Designing a minibinder against a Kribbella SigE family sigma factor

We start with a helical minibinder of 75 residues that lays its third helix against the target, with its first helix alongside. The target is a SigE family RNA polymerase sigma factor from Kribbella. All structures and binding outcomes here are model predictions, so experiments might tell a different story.

The target sequence: MADWERAFRTLLATRGGALRSYAYLLTGDPTTAADLVQEALTRVFGRRRIGEDIDQLEAYVRRAMLNQYVDSRRRLKRWNATRHLLVDVPHHDDDRVAVADEVRRGLATLSPRQRACVVLRYYEDLTVAEIADELGCAEGTVKRHLADARAKLAVQLGITEESTQ

The starting binder: SIEEFGKKQEEKAKEILEKYSDNPEAEKDLEKLLEEFEARMEKLAESDSEDSDEELIEIVLDFLFYLAKILFSPP

Computed backbone of the complex, before any changes:
């Protein structure tokens, strides 16, 4: 009767954690990440999709999240400049959160497209060609974003060009 | 030094996973990650270009993001 509802619940039960982690790395904020996931799910499952397997549905949701993140970068950037005064969650003592926060803080120094490139390259293991396809830009543009992002991250992580000499 | 930085990251990773992993699969994944990280760092230290910051940041990013993937443990 409601095949899409069953697919929706299955996706959340089996892939929801991964989708939330991906959204968190893109947005840097749990509330914004939750909104991104919810809007992407609404977009994908608001169009009836019959016969598609869970891997295809997950891929559609990830692409929708990426597109929305890139498209909303101006609004999100302005909102983030104010939001850091309001958000203190999650604040955890455990080291798992500390590692995630180190990565998150480094990512916060990047432009939205630079950040998308880094997350897709290192977290999702996509090639430059695949990232270019996902973002709808030239491979040279992806390479430039990654080079600029790596330079910023090296400083943020304490790995400057002169730190080891 | 590159070697000191790599050791600090490895120790941090081990402490974190010991606290949050009762899972033999996560432990196996961590061992492979650390083994690969150590091998890449050793090869970098042996190269004539010991101050290749580009290669160092690649190794560190691969390590940190894979570690994050293990810690987030999707199903």
């Amino acid at each position: 009767m409601a095949d899409w509802e069953r697919a929706f619940r299955t996706l959340l039960a089996t892939r929801g954690g991964a989708l939330r982690s991906y959204a968190y790395l893109l947005t840097g904020d749990p509330t914004t990440a939750a909104d991104l996931v919810q809007e992407a799910l609404t977009r994908v499952f608001g169009r009836r999709r019959i016969g598609e397997d869970i891997d295809q549905l997950e891929a559609y949701v990830r692409r929708a999240m990426l597109n929305q993140y890139v498209d909303s970068r101006r609004r999100l950037k302005r909102w983030n400049a104010t939001r850091h005064l309001l958000v203190d969650v999650p604040h955890h003592d455990d080291d798992r959160v500390a590692v995630a926060d180190e990565v998150r803080r480094g990512l916060a120094t990047l432009s939205p497209r630079q950040r998308a490139c880094v997350v897709l390259r290192y977290y999702e293991d996509l090639t430059v060609a695949e990232i270019a396809d996902e973002l709808g830009c030239a491979e040279g543009t992806v390479k430039r974003h990654l080079a600029d992002a790596r330079a910023k991250l090296a400083v943020q992580l304490g790995i400057t060009e002169e730190s080891t000499q | 030094s590159i070697e000191e930085f790599g050791k600090k990251q490895e120790e941090k990773a081990k402490e974190i996973l010991e606290k949050y992993s009762d899972n033999p699969e996560a432990e196996k994944d961590l061992e492979k990650l650390l083994e690969e990280f150590e091998a890449r760092m050793e090869k970098l230290a042996e190269s004539d270009s010991e101050d290749s910051d580009e290669e160092l940041i690649e190794i560190v990013l691969d390590f940190l993001f894979y570690l994050a993937k293990i810690l987030f443990s999707p199903p």

Along the binder's third helix, Ile57, Leu61, Phe65 and Phe72 follow a largely nonpolar track on the target, from Ile159 past Tyr122 and Tyr123 to Leu25. The binder's Glu58 pairs with the target's Arg150. From the first helix, Phe5 touches target Ile159, while Lys12 and Lys19 reach acidic side chains.

1. We begin with F5I/D53A, and predicted binding is stronger. In the binder's first helix, Ile5 rests against target Ile159, as the phenylalanine did. In the third helix, Asp53 lay against target Thr160, whereas Ala53 meets Glu161. Removing a negative charge near that glutamate may help, though we cannot separate the edits. The binder's Lys19 loses its salt bridge to target Asp95, but this design becomes the running best.

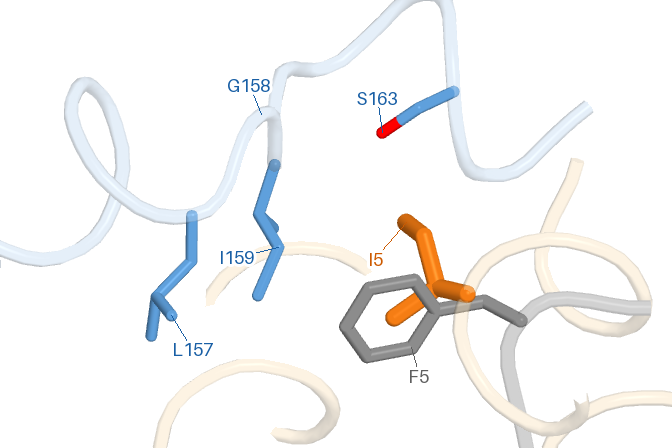
F5I near target Leu157, Ile159 and Ser163, with the old side chain gray, the new one orange and target residues blue. In every panel, a dashed line is a polar contact in that particular model; the text follows the consensus of the predictions, so the two can differ.

2. With K8G/L61E, the design is far less likely to bind, by the model. No reliable placement on the target emerges. The binder's Leu61 had sat among target Tyr122, Arg150 and Leu153, where burying a carboxylate is probably costly. Its Lys8 had no lasting contact, but glycine there could loosen the first helix. Neither edit is kept.

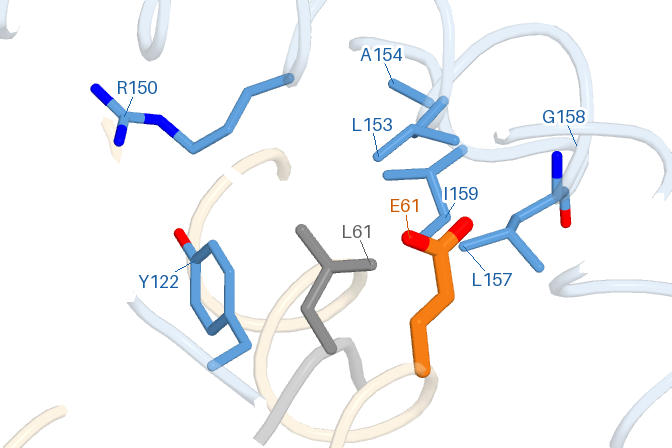
L61E, superimposed on the earlier design's pose, beside target Tyr122, Arg150 and Leu153.

3. L56I/F65M weakens predicted binding. The binder's Phe65 reached target Val103, Leu107 and Val118 as well as Tyr122 and Tyr123; Met65 keeps only the tyrosines. This suggests that a slim, flexible chain fills the pocket less well than a ring. Binder Ile56 still touches target Ile159 and adds Thr164, so suspicion falls mainly on methionine. The running best stands.

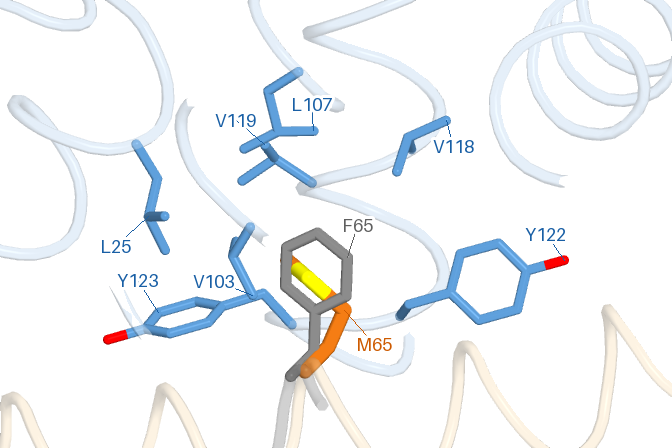
F65M among target Val103, Leu107, Val118, Tyr122 and Tyr123.

4. Next comes K19R/L67M, which leaves predicted binding about the same. The binder's Lys19 had no regular partner, while Arg19 forms a salt bridge with target Asp94 and touches Val97. Binder Met67 takes over leucine's contact with target Val99. Extra contacts evidently need not bring a net gain, and we keep neither edit.

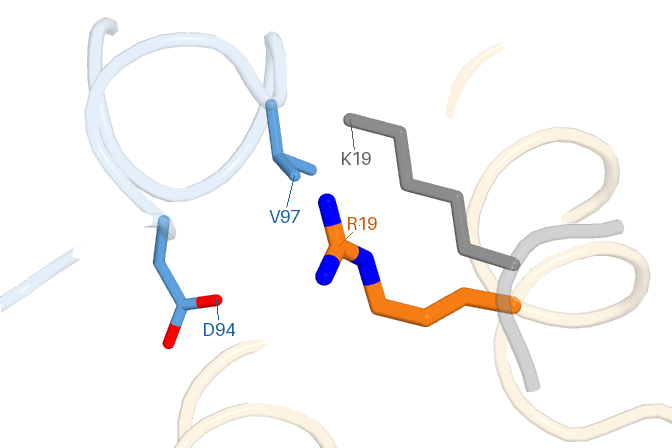
K19R beside target Asp94 and Val97.

5. For L56F/F72W, predicted binding is much weaker. The binder's Trp72 retains target Ser21 and Leu25 and meets Ala100, but gives up Tyr24 and Tyr123, and the binder shifts on the target. Its Phe56 stays against target Ile159. Both edits add bulk, so either may force the helix out of its seat. Both are dropped.

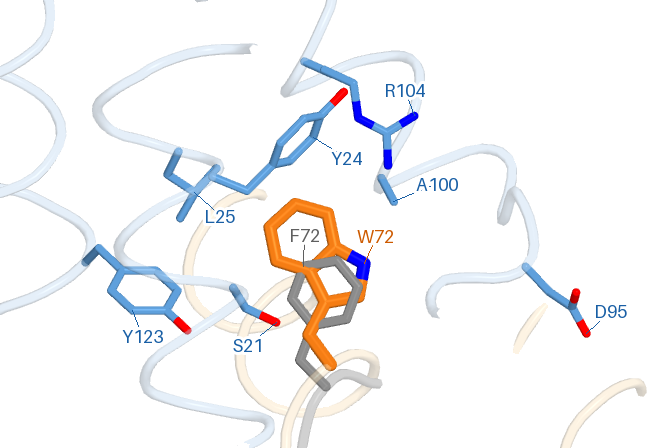
F72W with target Ser21, Tyr24, Leu25, Ala100 and Tyr123.

6. I57L/L67Q makes the design more likely to bind, by the model. Binder Leu57 keeps target Arg150, Ala154 and Ile159, though not Leu153, and Gln67 lets go of target Val99. Meanwhile, the binder's Glu54 gains a salt bridge and a backbone hydrogen bond with target Arg150. Perhaps leucine's different branching lets this end of the helix settle, although either edit could be responsible. This is our new running best.

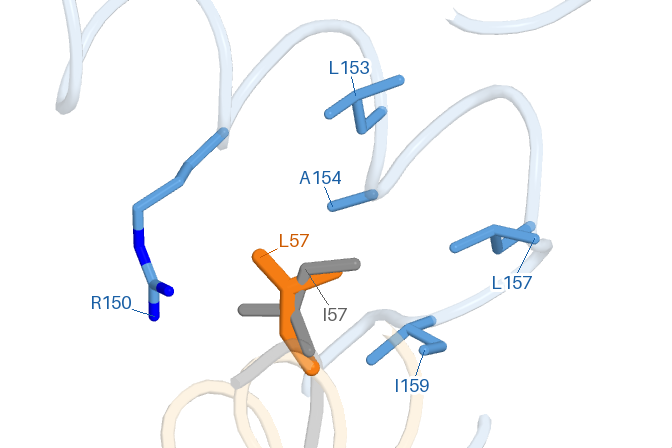
I57L near target Arg150, Leu153, Ala154 and Ile159.

7. With K12L/A68V, predicted binding is stronger. The binder's Ala68 only grazed target Tyr123; Val68 nestles against Leu25, Val103 and Tyr123, plausibly filling a nonpolar gap. In the first helix, Leu12 trades lysine's salt bridge with target Glu102 for close contact with Ala98 and Glu102. Binder Glu15 also engages target Val97 and the backbone of Ala98, while a few other contacts fade. Both edits join the running best.

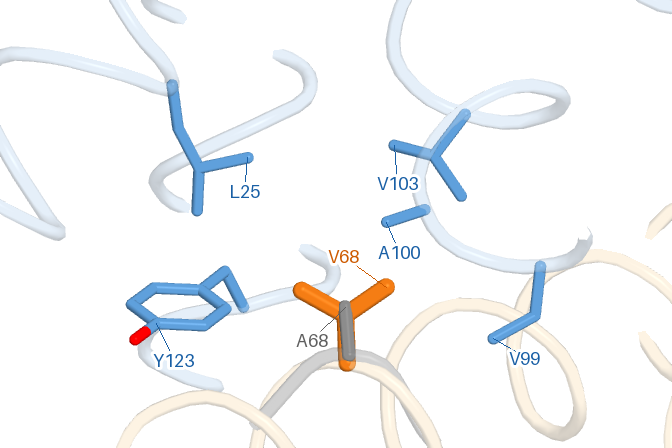
A68V among target Leu25, Val103 and Tyr123.

8. Y20H/F65L gives much weaker predicted binding. Neither tyrosine nor histidine at binder position 20 holds a target contact. The binder's Leu65 still meets target Val103, Tyr122 and Tyr123, but no longer reaches Val118. Being hydrophobic may be insufficient here without phenylalanine's reach and flat shape, though His20 could also affect the binder's own fold. We discard the pair.

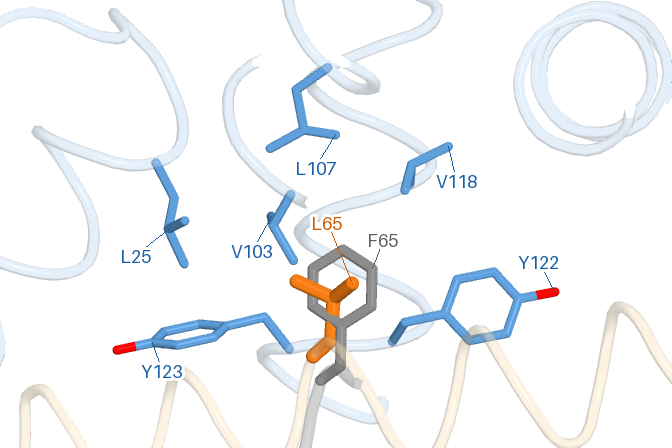
F65L facing target Val103, Val118, Tyr122 and Tyr123.

9. After L57F/F65A, the model finds binding far less likely. It cannot settle on a complex, so we have only the old contacts to reason from. Alanine at binder position 65 would vacate the pocket around target Val103 and Val118, while phenylalanine at 57 might crowd target Arg150, Leu153 and Ala154. The running best is unchanged.

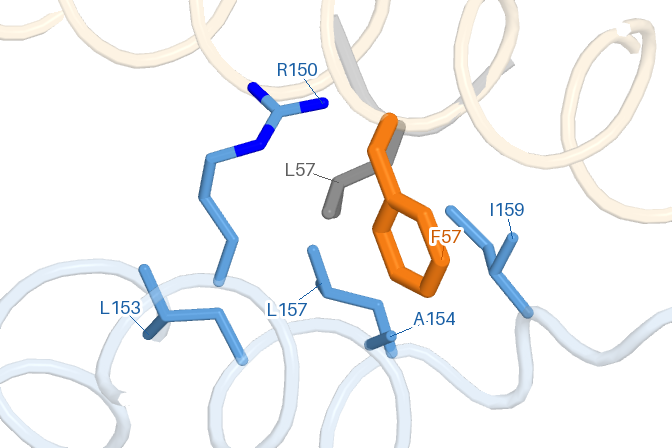
L57F, superimposed on the earlier design's pose, with target Arg150, Leu153, Ala154 and Ile159.

10. L12H/E54W makes little difference to predicted binding. Binder His12 touches target Ala98 and Val99 and hydrogen-bonds to Glu102. Binder Trp54 replaces glutamate's polar links to target Arg150 by lying against Arg150 and Ala151. Either both sites accept varied chemistry, or a gain at one offsets a loss at the other. Neither edit goes forward.

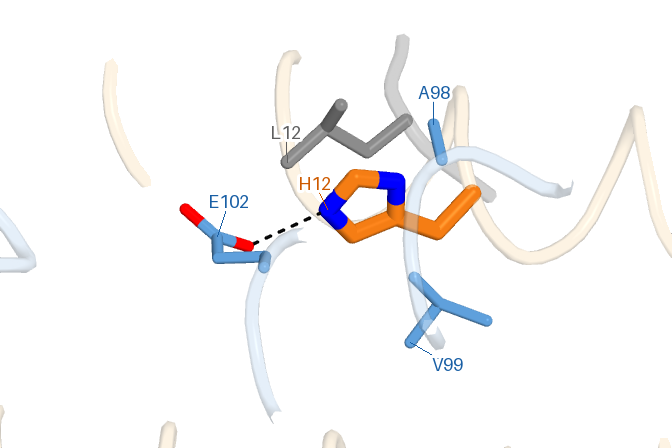
L12H beside target Ala98, Val99 and Glu102.

11. Under E58R/L61I, predicted binding weakens greatly. The binder's Glu58 had salt bridges to target Arg121 and Arg150 and a hydrogen bond to Tyr122. Arg58 holds none of these, and binder Glu54 also parts from Arg150. Charge repulsion is a natural explanation. Binder Ile61 keeps target Tyr122 and Leu153, although its altered shape may contribute. We stay with the running best.

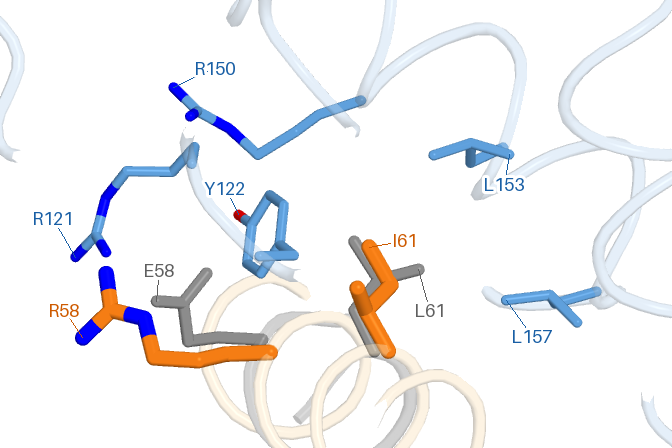
E58R/L61I with target Arg121, Tyr122, Arg150 and Leu153.

12. The Q9M/L61Y design is much less likely to bind, by the model. Binder Met9, like the glutamine, only brushes target Glu102 and Leu157. Binder Tyr61 actually adds contacts, reaching target Val118 and Arg150 and hydrogen-bonding to the backbone of Ala149. Yet the binder's Ser1 and Ile2 lose their backbone hydrogen bonds to target Ser163. Accommodating the ring may disturb the fit elsewhere. Both edits are set aside.

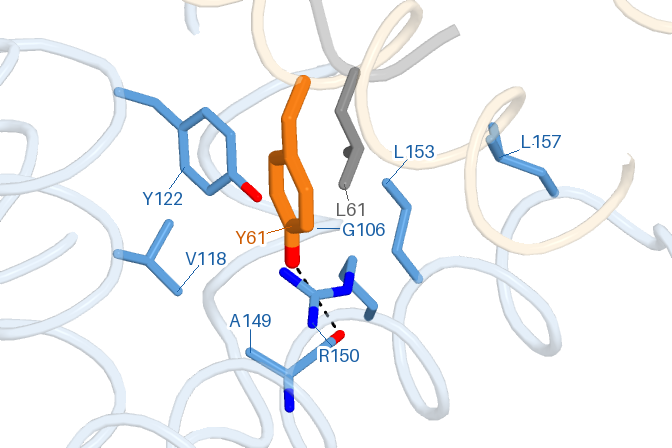
L61Y among target Val118, Tyr122, Ala149, Arg150 and Leu153.

13. With L71R/F72M, we see far weaker predicted binding. The binder's Met72 stays by target Ser21 and meets Asp95, but loses the ring's contacts with Tyr24, Leu25, His92 and Tyr123. Binder Arg71 merely skims target Arg96 and Val97, where leucine sat against the valine. Lost nonpolar contact, and perhaps a positive charge beside Arg96, could explain this. Neither edit is retained.

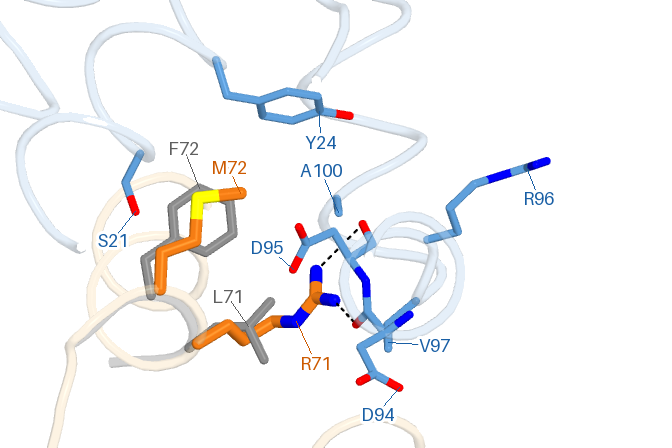
L71R/F72M near target Ser21, Tyr24, Asp95, Arg96 and Val97.

14. A53E/F65Y leaves binding far less likely, by the model. Binder Tyr65 keeps phenylalanine's neighbours and adds target Leu107, so its contacts alone do not explain the result; burying a hydroxyl may be the cost. Binder Glu53 meets target Ile159 and Thr160 in place of Glu161, which may repel it. The binder's N-terminal hydrogen bonds to target Ser163 also disappear. The running best holds.

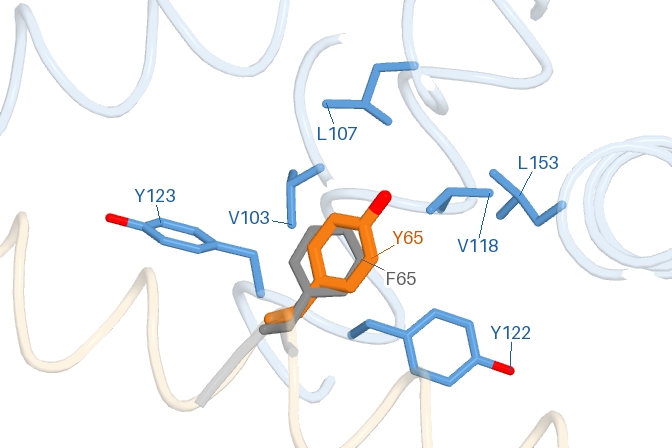
F65Y surrounded by target Val103, Leu107, Val118, Tyr122 and Tyr123.

15. For L64H/Q67P, predicted binding is much weaker. Binder position 64 moves from target Glu102 and Leu157 to Val99 and Val103. Pro67 loses the contact with target Val99 that Gln67 makes in the running best. Proline lacks the backbone hydrogen a helix needs, so it may distort the main binding helix, and polar histidine may suit its surroundings poorly. We take neither edit.

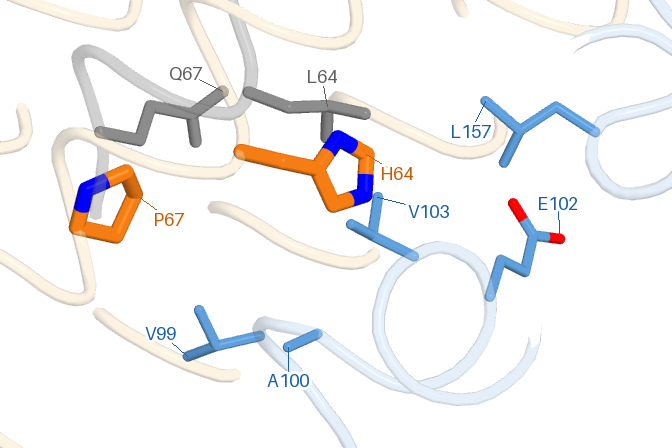
L64H/Q67P opposite target Val99, Glu102, Val103 and Leu157.

16. V68I/L71I is about as likely to bind as the running best, by the model. Binder Ile68 keeps target Leu25, Val103 and Tyr123 and adds Val99 and Ala100, while position 71 exchanges target Val97 for Asp94. There seems to be room for a slightly larger branched side chain at 68, but the pair brings no clear benefit and is not adopted.

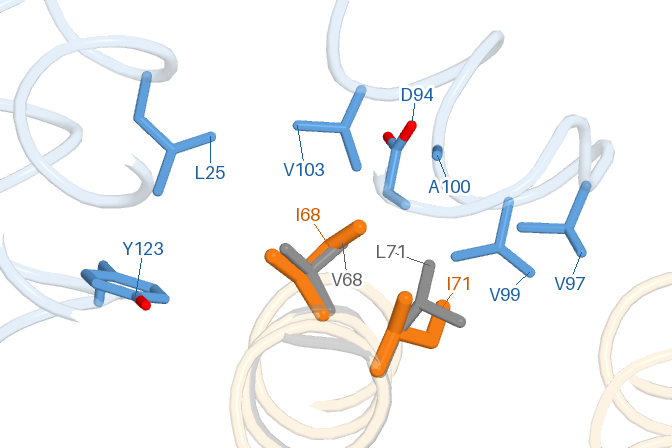
V68I/L71I with target Leu25, Asp94, Val97, Val103 and Tyr123.

17. With K19M/E54D, predicted binding is essentially unchanged. Binder Asp54 preserves the salt bridge and backbone hydrogen bond with target Arg150, so the shorter acid appears to reach well enough. The binder's Lys19, paired with target Asp94 in the running best, gives way to a methionine against Val97. The running best stays as it is.

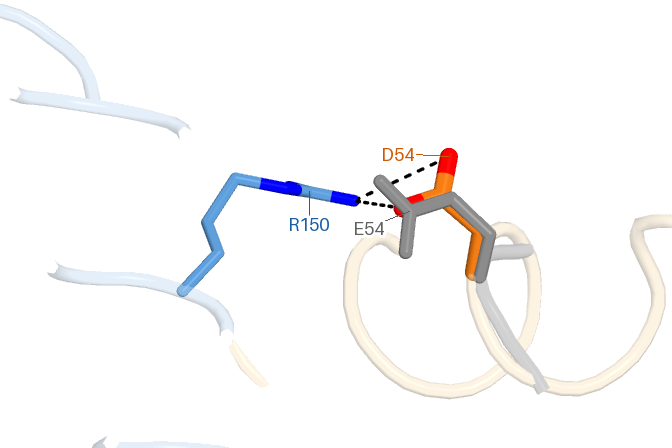
E54D beside target Arg150.

The best design overall is design 7, which carries F5I/K12L/D53A/I57L/L67Q/A68V. Its predicted binding is far stronger than the starting design's, and the model is confident about its interface.

Its sequence: SIEEIGKKQEELAKEILEKYSDNPEAEKDLEKLLEEFEARMEKLAESDSEDSAEELLEIVLDFLFYQVKILFSPP

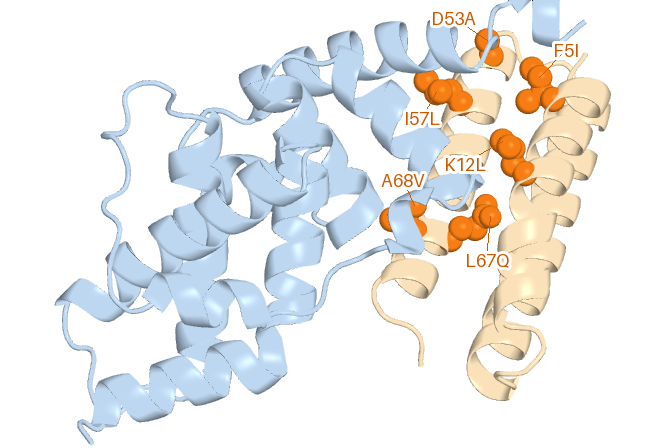
The whole final complex, with the target pale blue, the binder pale orange and side chains that differ from the start as orange spheres.

So what does this target want? Because the edits come in pairs, our reading of single positions is an inference. The predictions favor an unbroken third helix with closely fitted hydrophobic side chains. On the binder, that means Leu61 against target Tyr122 and Leu153, Phe65 reaching toward target Val103 and Val118, and Phe72 beside target Tyr24, Leu25 and Tyr123. Around these, they favor leucine at binder positions 57 and 64, valine or isoleucine at 68, and an aliphatic residue at 71.

They also favor an acid at binder position 58, facing target Arg121 and Arg150. Isoleucine at 5 and alanine at 53 suit the target's C-terminal stretch, where the binder's N terminus pairs with the backbone of Ser163. Binder positions 12, 19 and 54 appear more forgiving, as does 67, short of proline.

What the predictions disfavor on the binder is a charge or a large ring at 61, a positive charge at 58, and helix-breaking residues within the helices. Every design that replaces Phe65 or Phe72 fares worse, whether the substitute is smaller or larger, so the model's preference at both is plain phenylalanine.